Designing a minibinder against a peroxiredoxin

Our target was a peroxiredoxin from Planctomycetota: MKEKKFILFLHTGNYEKLYQAVMLAITAASMGSKVYIFLFFWALKKFATDKIDVIDFPEGMSDEDRHLLASVPQGQSDMLKGLLSEVGQMGNLEIYACSGAVKLMGLDEELVKSKVDDILGLPTMLKMTEGAETQLFI

We began with this minibinder: GHHEVDADAFFGLLILYLALDAVADSENKEGRKKVLDAIRRVFKKLVREHPVPSTQVDAFKRRIDEIDSQ

Here is the predicted structure of the unmutated complex.
């Protein structure tokens, strides 16, 4: 067995989910794992549009929950993006967009390519998951 | 940025302290050090772009060094 693999499939764009994914990714990297992040749907859109660190409220939240979350500082400090970028420069964290999701979401391929390591099809992504010790869908 | 403590600086520091705590218990010293170095680079950018009191800068650097020395 070469390196341990840690796979994250991300599809939601909620800040708390992206925070959780980033913390799991950097922790796995700190433990020596090769981390692969595969992006779909709303998570993909957040990465493509540089909105990773935007704290937004889902449609349908109660007014009480929105009020509670509004007490959290609103910021664009790029902490989650920065952590992913700096750990990615170590060579053990890579981020890929699903080609079908790029098309379905109507995203510009050149823009997406500028924000991720590559655009891959599902067959390639599935091959990359072989032998992974951890695979999480978030 | 502004010259006063702003929400971005406060929240950014919180995220970075949580990142430090997440990796602090890693028994892989080589991997931990590399991620700590990545966190240092993100911290440097934060303090360059947002005013952070020097006492908070010093405290964060001490926490990183403490983890790095384990």
């Amino acid at each position: 067995m070469k390196e341990k693999k840690f796979i994250l499939f991300l599809h939601t764009g909620n800040y708390e989910k992206l925070y959780q994914a980033v913390m799991l990714a950097i922790t796995a990297a700190s433990m020596g794992s090769k981390v692969y992040i595969f992006l779909f749907f709303w998570a993909l859109k957040k990465f493509a549009t540089d909105k990773i660190d935007v704290i937004d409220f889902p449609e349908g939240m109660s007014d009480e929950d929105r009020h509670l979350l509004a007490s959290v500082p609103q910021g664009q400090s790029d902490m989650l993006k920065g952590l992913l970028s700096e750990v990615g420069q170590m060579g053990n964290l890579e981020i890929y967009a699903c080609s079908g999701a790029v098309k379905l979401m109507g995203l510009d391929e050149e823009l997406v390519k500028s924000k991720v390591d590559d655009i891959l099809g599902l067959p390639t992504m599935l091959k990359m998951t072989e032998g992974a010790e951890t695979q999480l869908f978030i | 940025g502004h010259h006063e403590v702003d929400a971005d600086a406060f929240f950014g520091l919180l995220i970075l302290y949580l990142a430090l705590d997440a990796v602090a218990d890693s028994e892989n010293k080589e991997g931990r050090k590399k991620v700590l170095d990545a966190i240092r680079r993100v911290f440097k950018k934060l303090v360059r772009e947002h005013p952070v009191p020097s006492t908070q800068v010093d405290a964060f650097k001490r926490r990183i060094d403490e983890i790095d020395s384990q």

Every structure and every verdict on binding here came from prediction rather than measurement.

The first design combined D8N and L46F, for a predicted loss of affinity. On the binder's first helix, Asp8 had rested against the target's Gln76, whereas the uncharged Asn8 leaned on Pro73. On its second helix, Phe46 met the target's Met79, as leucine had. Either replacement could have been responsible, and neither was kept.

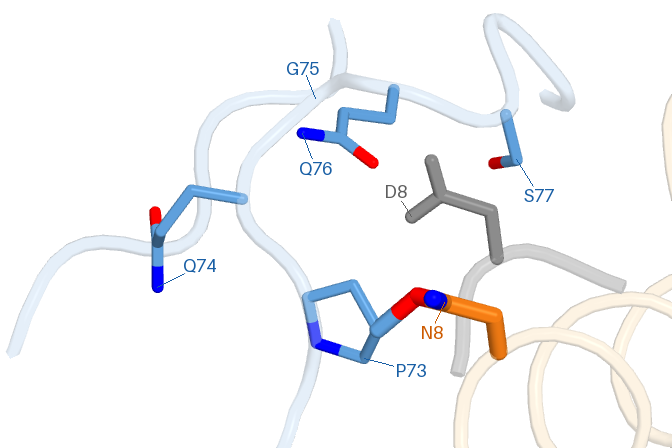
D8N beside the target's Pro73 and Gln76, with the old side chain gray, the new one orange and target residues blue. Dashes in these pictures mark polar contacts in a single prediction; the text counts only contacts that most of the models share.

F11Y with L46G was expected to reduce affinity. The binder's Phe11 had nestled among the target's Tyr15, Ile55 and Val72, and the more polar tyrosine lost touch with Tyr15. Glycine, lacking a side chain, hardly reached the target's Met79. Both replacements plausibly thinned the hydrophobic contact.

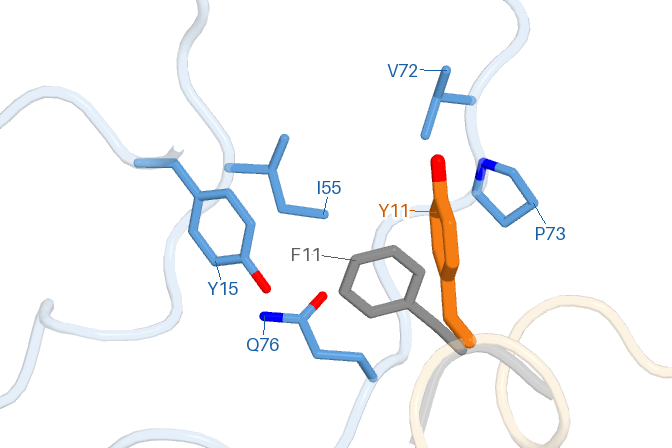
F11Y among the target's Tyr15, Ile55 and Val72.

Next came A19F and V23Q, and a large predicted loss. On the first helix, Ala19 had fitted against the target's Met23 and Leu83, and Val23 against its Ile26 and Ser30. With the larger side chains, the binder could not be placed reliably, perhaps because they crowded a close fit.

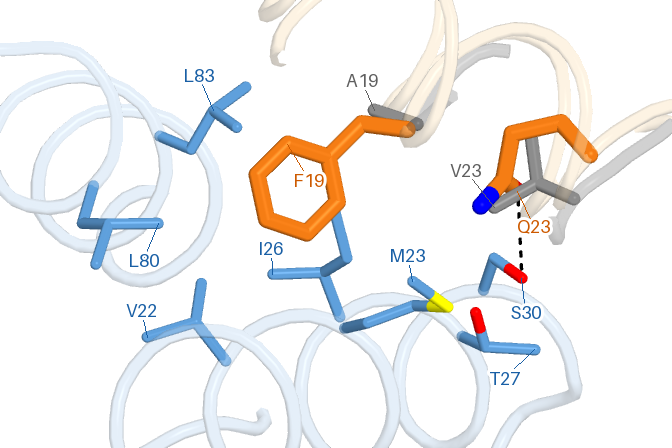
A19F and V23Q with the target's Met23, Ile26, Ser30 and Leu83.

Pairing V23I with G31K gave a predicted loss. Ile23 retained valine's contacts. Gly31, on the second helix, had only skimmed the surface, while lysine pressed against the target's Ser30 and Gly32. In the binder's nearby loop, Ser26 and Asn28 lost their hydrogen bonds to the target's backbone, although Ser26 found the side chain of its Ser30 instead. The long lysine may have unsettled that loop.

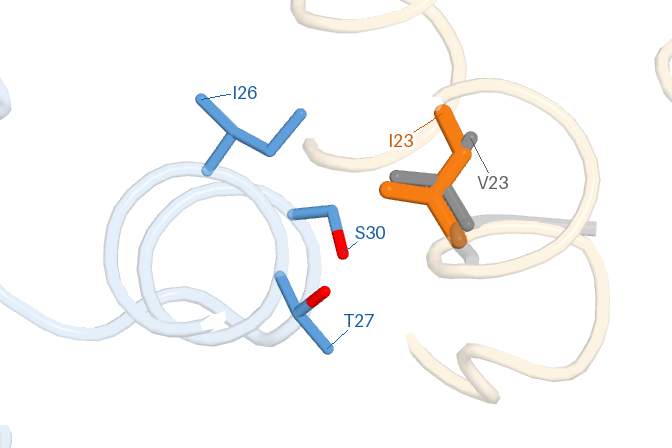
V23I near the target's Ile26, Thr27 and Ser30.

Pairing V23I with A22N gave a predicted gain, and this replaced the starting sequence as the best design so far. Ala22, on the first helix, had grazed the target's Thr27, and asparagine brushed its Met23 too. Ile23 stayed against the target's Ser30 but left Ile26, while the binder's Leu18 and Ala19 eased away from the target's Tyr19 and Leu83, respectively. These contacts did not explain the improvement.

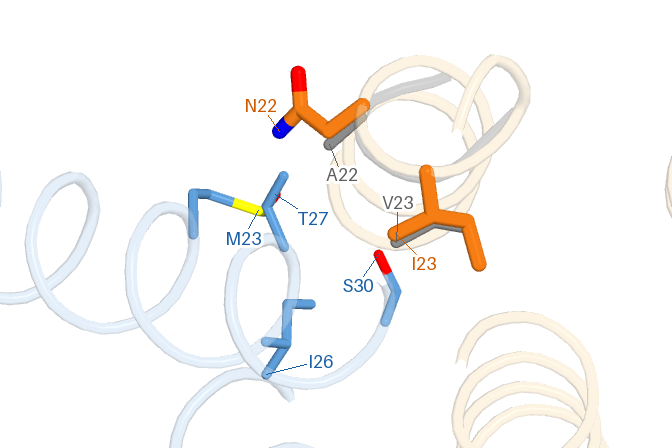
A22N and V23I facing the target's Met23, Ile26, Thr27 and Ser30.

On that new background, L18A and A19R were expected to reduce affinity sharply. Leu18 had lightly touched the target's Tyr19 and Met23, and Ala19 had sat against that methionine. No dependable complex emerged afterward. A long, charged arginine was probably hard to accommodate on this hydrophobic surface, though it was not tested alone.

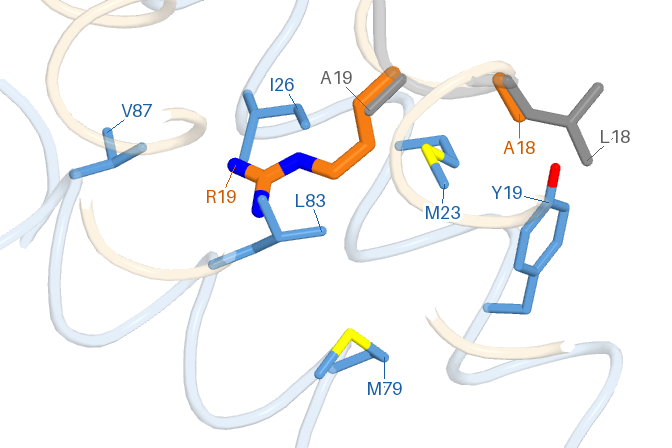
L18A and A19R overlaid on the earlier design's pose, near the target's Tyr19, Met23 and Leu83.

The design carrying N22T and N28L showed a large predicted loss. Thr22 settled more firmly on the target's Thr27. In the loop, Leu28 still touched the target's Met31 but could not make asparagine's hydrogen bond to its backbone, and Ser26 switched its bond from the backbone to the side chain of the target's Ser30. Altered loop anchoring may have contributed.

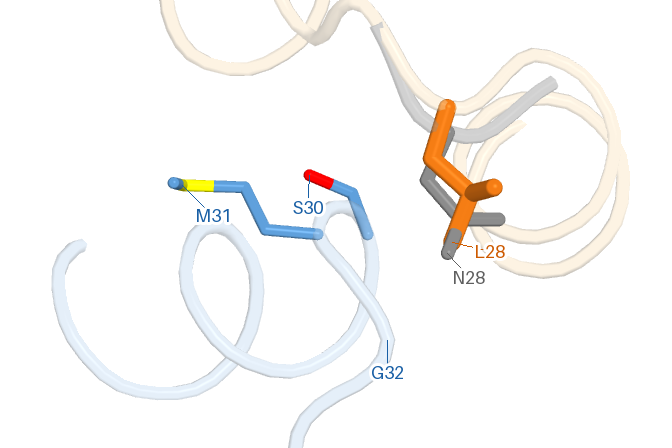
N28L beside the target's Ser30, Met31 and Gly32.

D8R and R41A left predicted affinity about level, so neither was carried forward. Arg8 reached the target's Pro73 as well as Gln76. On the second helix, Ala41 remained against the target's Glu86 but gave up arginine's salt bridge. Either that bridge mattered little or the replacements offset each other.

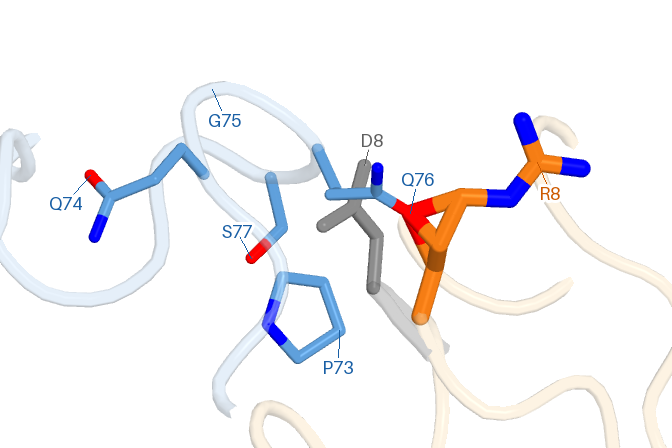
D8R along the target's loop from Pro73 to Ser77.

With N28I and R41K, the result was a predicted loss. Ile28 touched the target's Met31 without the backbone hydrogen bond. Lys41 met the target's Glu86 but, despite its positive charge, formed no salt bridge. For a second time, a hydrophobic residue at binder position 28 accompanied a setback.

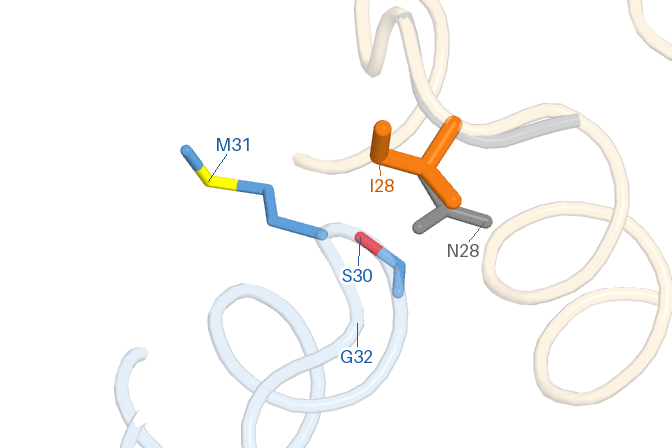
N28I next to the target's Met31 and Gly32.

F11W together with L46I was expected to reduce affinity. Trp11 kept phenylalanine's partners, added a hydrogen bond to the target's Tyr15 and reached its Gln76. Ile46 preserved the contact with the target's Met79. The richer contacts offered no explanation, a reminder that touching more of a target need not mean fitting it better.

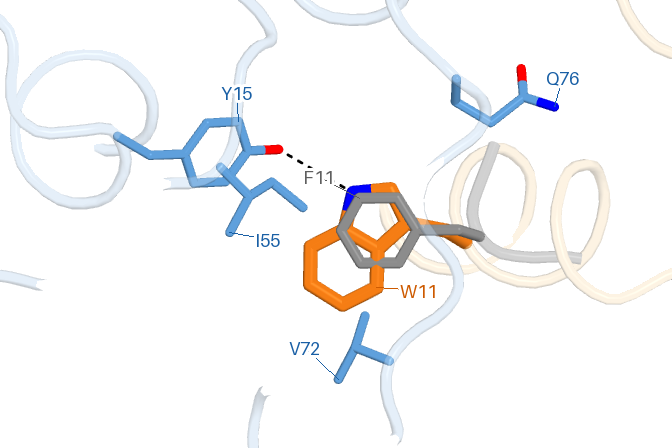
F11W among the target's Tyr15, Ile55, Val72 and Gln76.

A19I and R41Q produced a predicted loss. Ile19 extended beyond the target's Met23 to Leu83, but the binder's Leu16 lost that same leucine, and its Leu46 parted from the target's Met79. Neutral Gln41 touched the target's Glu86 without a salt bridge. Extra bulk at position 19 may have gained one contact at the expense of others.

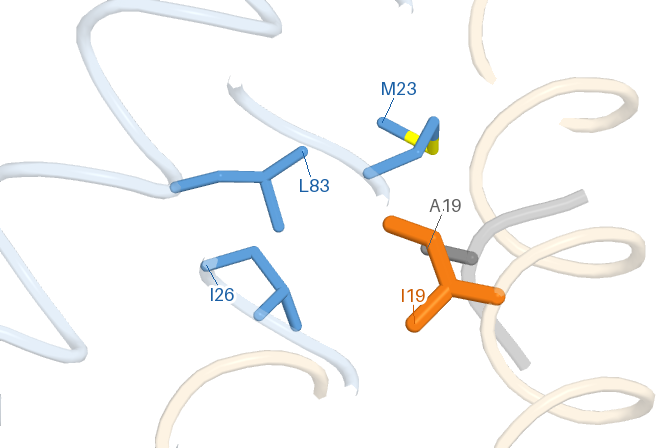
A19I facing the target's Met23, Ile26 and Leu83.

F10T together with L18H was expected to enhance affinity, and this became the best design so far. Binder position 10 made no lasting contact before or after. Where Leu18 had merely brushed the target's Tyr19 and Met23, histidine lay against both and hydrogen-bonded to the tyrosine, as a flat ring with polar nitrogens can. The binder's Phe11 also picked up the target's Pro73. His18 offered a plausible explanation, but its effect was never separated from that of Thr10.

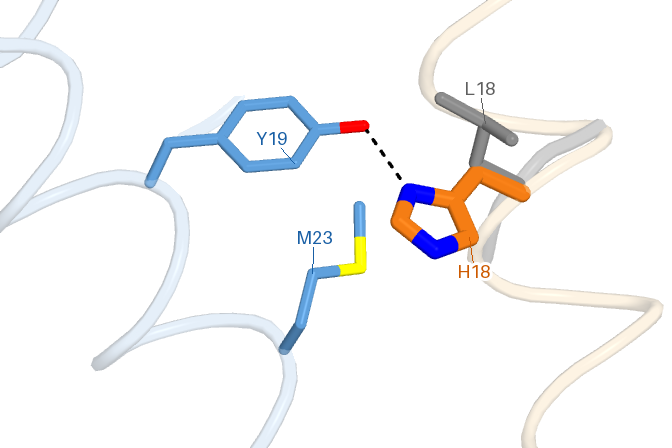
L18H with the target's Tyr19 and Met23.

From there, G31H and V35S brought a predicted loss. Unlike glycine, His31 sat firmly against the target's Ser30 and Gly32 and hydrogen-bonded to its Asn92. A turn along the helix, Ser35 kept valine's contact with the target's Ser30 but lost Ala29, and the binder's Leu46 slipped off the target's Met79. The new bond may not have repaid the lost hydrophobic contacts.

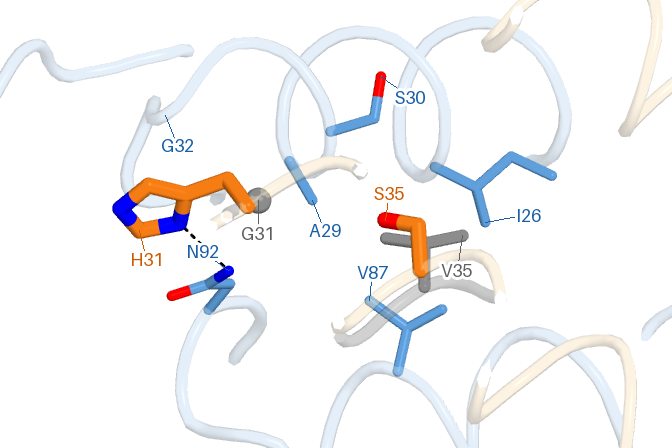
G31H and V35S near the target's Ala29, Ser30, Gly32 and Asn92.

The next design, E49D with Q56L, was expected to reduce affinity. These positions, on the second and third helices, stayed clear of the target in both versions. Elsewhere, the binder's Lys45 gained a salt bridge to the target's Glu86, while Phe11 and Val42 lost the target's Tyr15 and Gly82, respectively. The effect was presumably indirect.

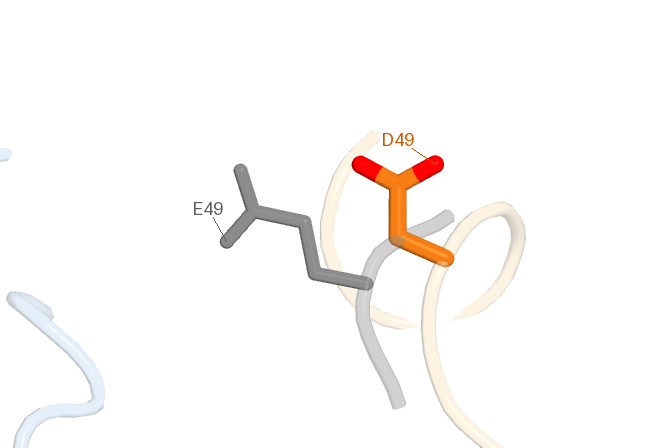
E49D, with no target residue close enough to be drawn.

For D8R with N28H, predicted affinity was essentially unchanged, and the best design so far stood. Arg8 traded the target's Gln76 for Pro73 and a hydrogen bond to the backbone of Gln74. His28 lost asparagine's hydrogen bond but lay across the target's Met31 and Gly32, a broader contact that may have compensated.

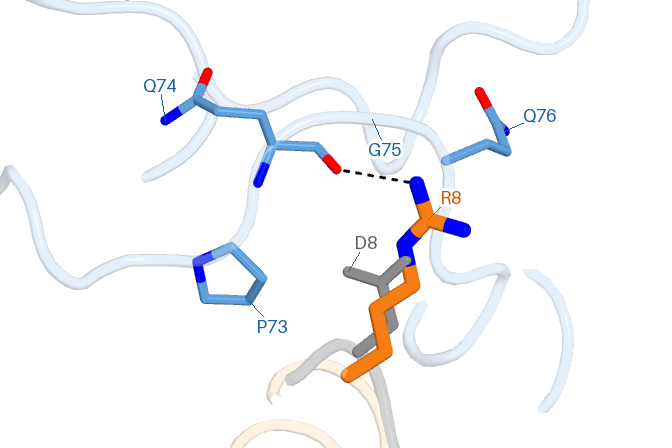
D8R near the target's Pro73, Gln74 and Gln76.

Combining N28H with R41H made no appreciable difference to predicted affinity. His28 again covered the target's Met31 and Gly32. Arg41, which in this background simply touched the target's Glu86, gave way to a histidine that hydrogen-bonded to it, while Leu46 lost the target's Met79. Neither replacement was retained.

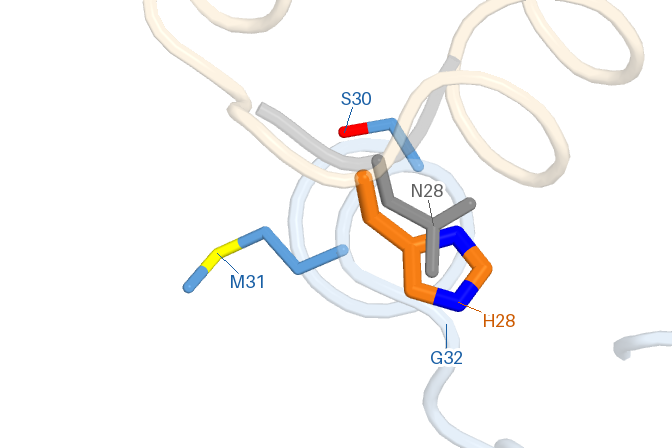
N28H beside the target's Ser30, Met31 and Gly32.

When R41H came with L46N, there was a predicted loss. His41 made the same hydrogen bond, and Asn46 still reached the target's Met79. Since His41 had just been tolerated, suspicion fell on asparagine, a polar substitute for leucine beside a greasy methionine, although no design isolated it.

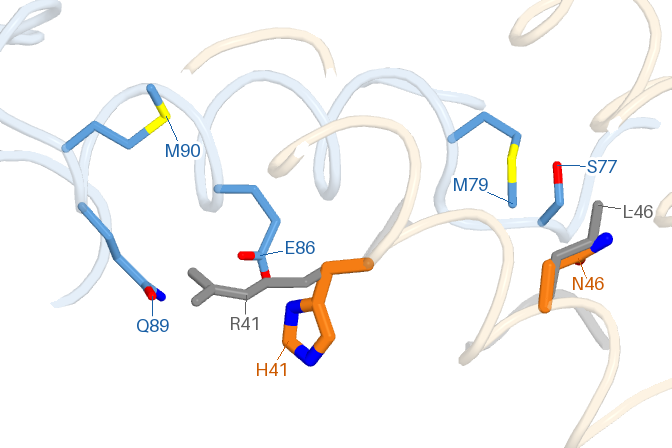
R41H and L46N with the target's Met79 and Glu86.

A38Y and R41Y led to a large predicted loss. On the second helix, Ala38 had tucked against the target's Glu86 and Val87, with Arg41 also meeting that glutamate. With the tyrosines, the binder's position became uncertain, suggesting too little room for both rings.

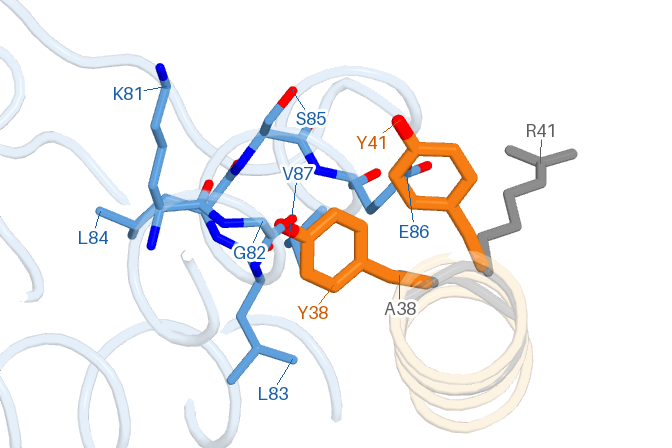
A38Y and R41Y overlaid on the earlier design's pose, along the target's Lys81 to Val87.

D8R and D37L were about neutral for predicted affinity and were not adopted. Arg8 touched the target's Pro73 in place of Gln76. On the second helix, Leu37 rested against the target's Met90, which aspartate had scarcely reached. That hydrophobic pairing looked sensible but brought no net benefit in this combination.

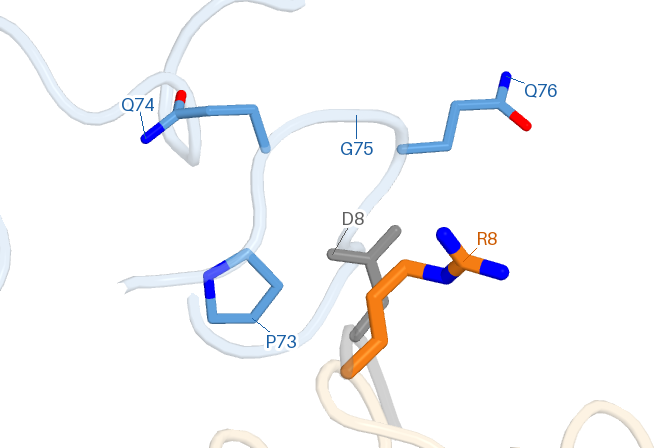
D8R alongside the target's Pro73 to Gln76.

The best design overall carried F10T, L18H, A22N and V23I, with a confidently modelled interface and a predicted gain over the start: GHHEVDADATFGLLILYHALDNIADSENKEGRKKVLDAIRRVFKKLVREHPVPSTQVDAFKRRIDEIDSQ

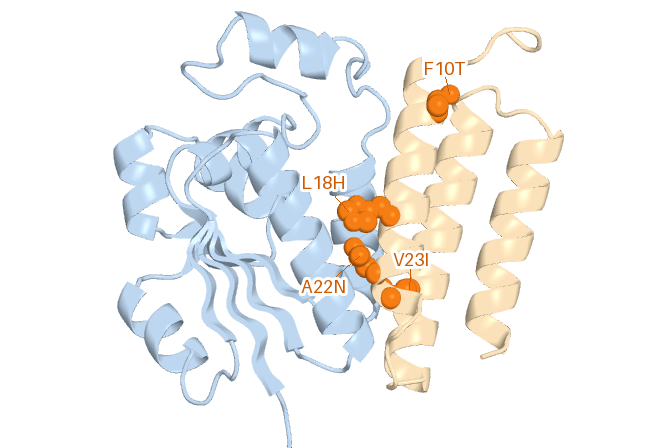
The final complex, with the target pale blue, the binder pale orange and side chains that differ from the start as orange spheres.

So what did this target want from a binder? The predictions favored a hydrophobic face on the first two helices. Phe11 sat among the target's Tyr15, Ile55, Val72 and Pro73; Ile15, Leu16, Val42 and Leu46 gathered around the target's Met79; and Val35 covered its Ala29 and Ser30. They also favored polar anchors, with the side chains of the binder's Ser26 and Asn28 and the backbone of its Arg32 bonding to the target's backbone at Ser30 and Met31. The predicted gains came in pairs: Asn22 with Ile23, and Thr10 with His18, whose polar ring engaged the target's Tyr19.

There appeared to be some freedom for arginine at binder position 8, histidine at 28, leucine at 37, and alanine or histidine at 41. With the caution that replacements always came two at a time, the predictions argued against enlarging the binder's Ala19, Gly31 or Ala38, replacing its Phe11 or Leu46, putting serine at 35, or putting leucine or isoleucine at 28.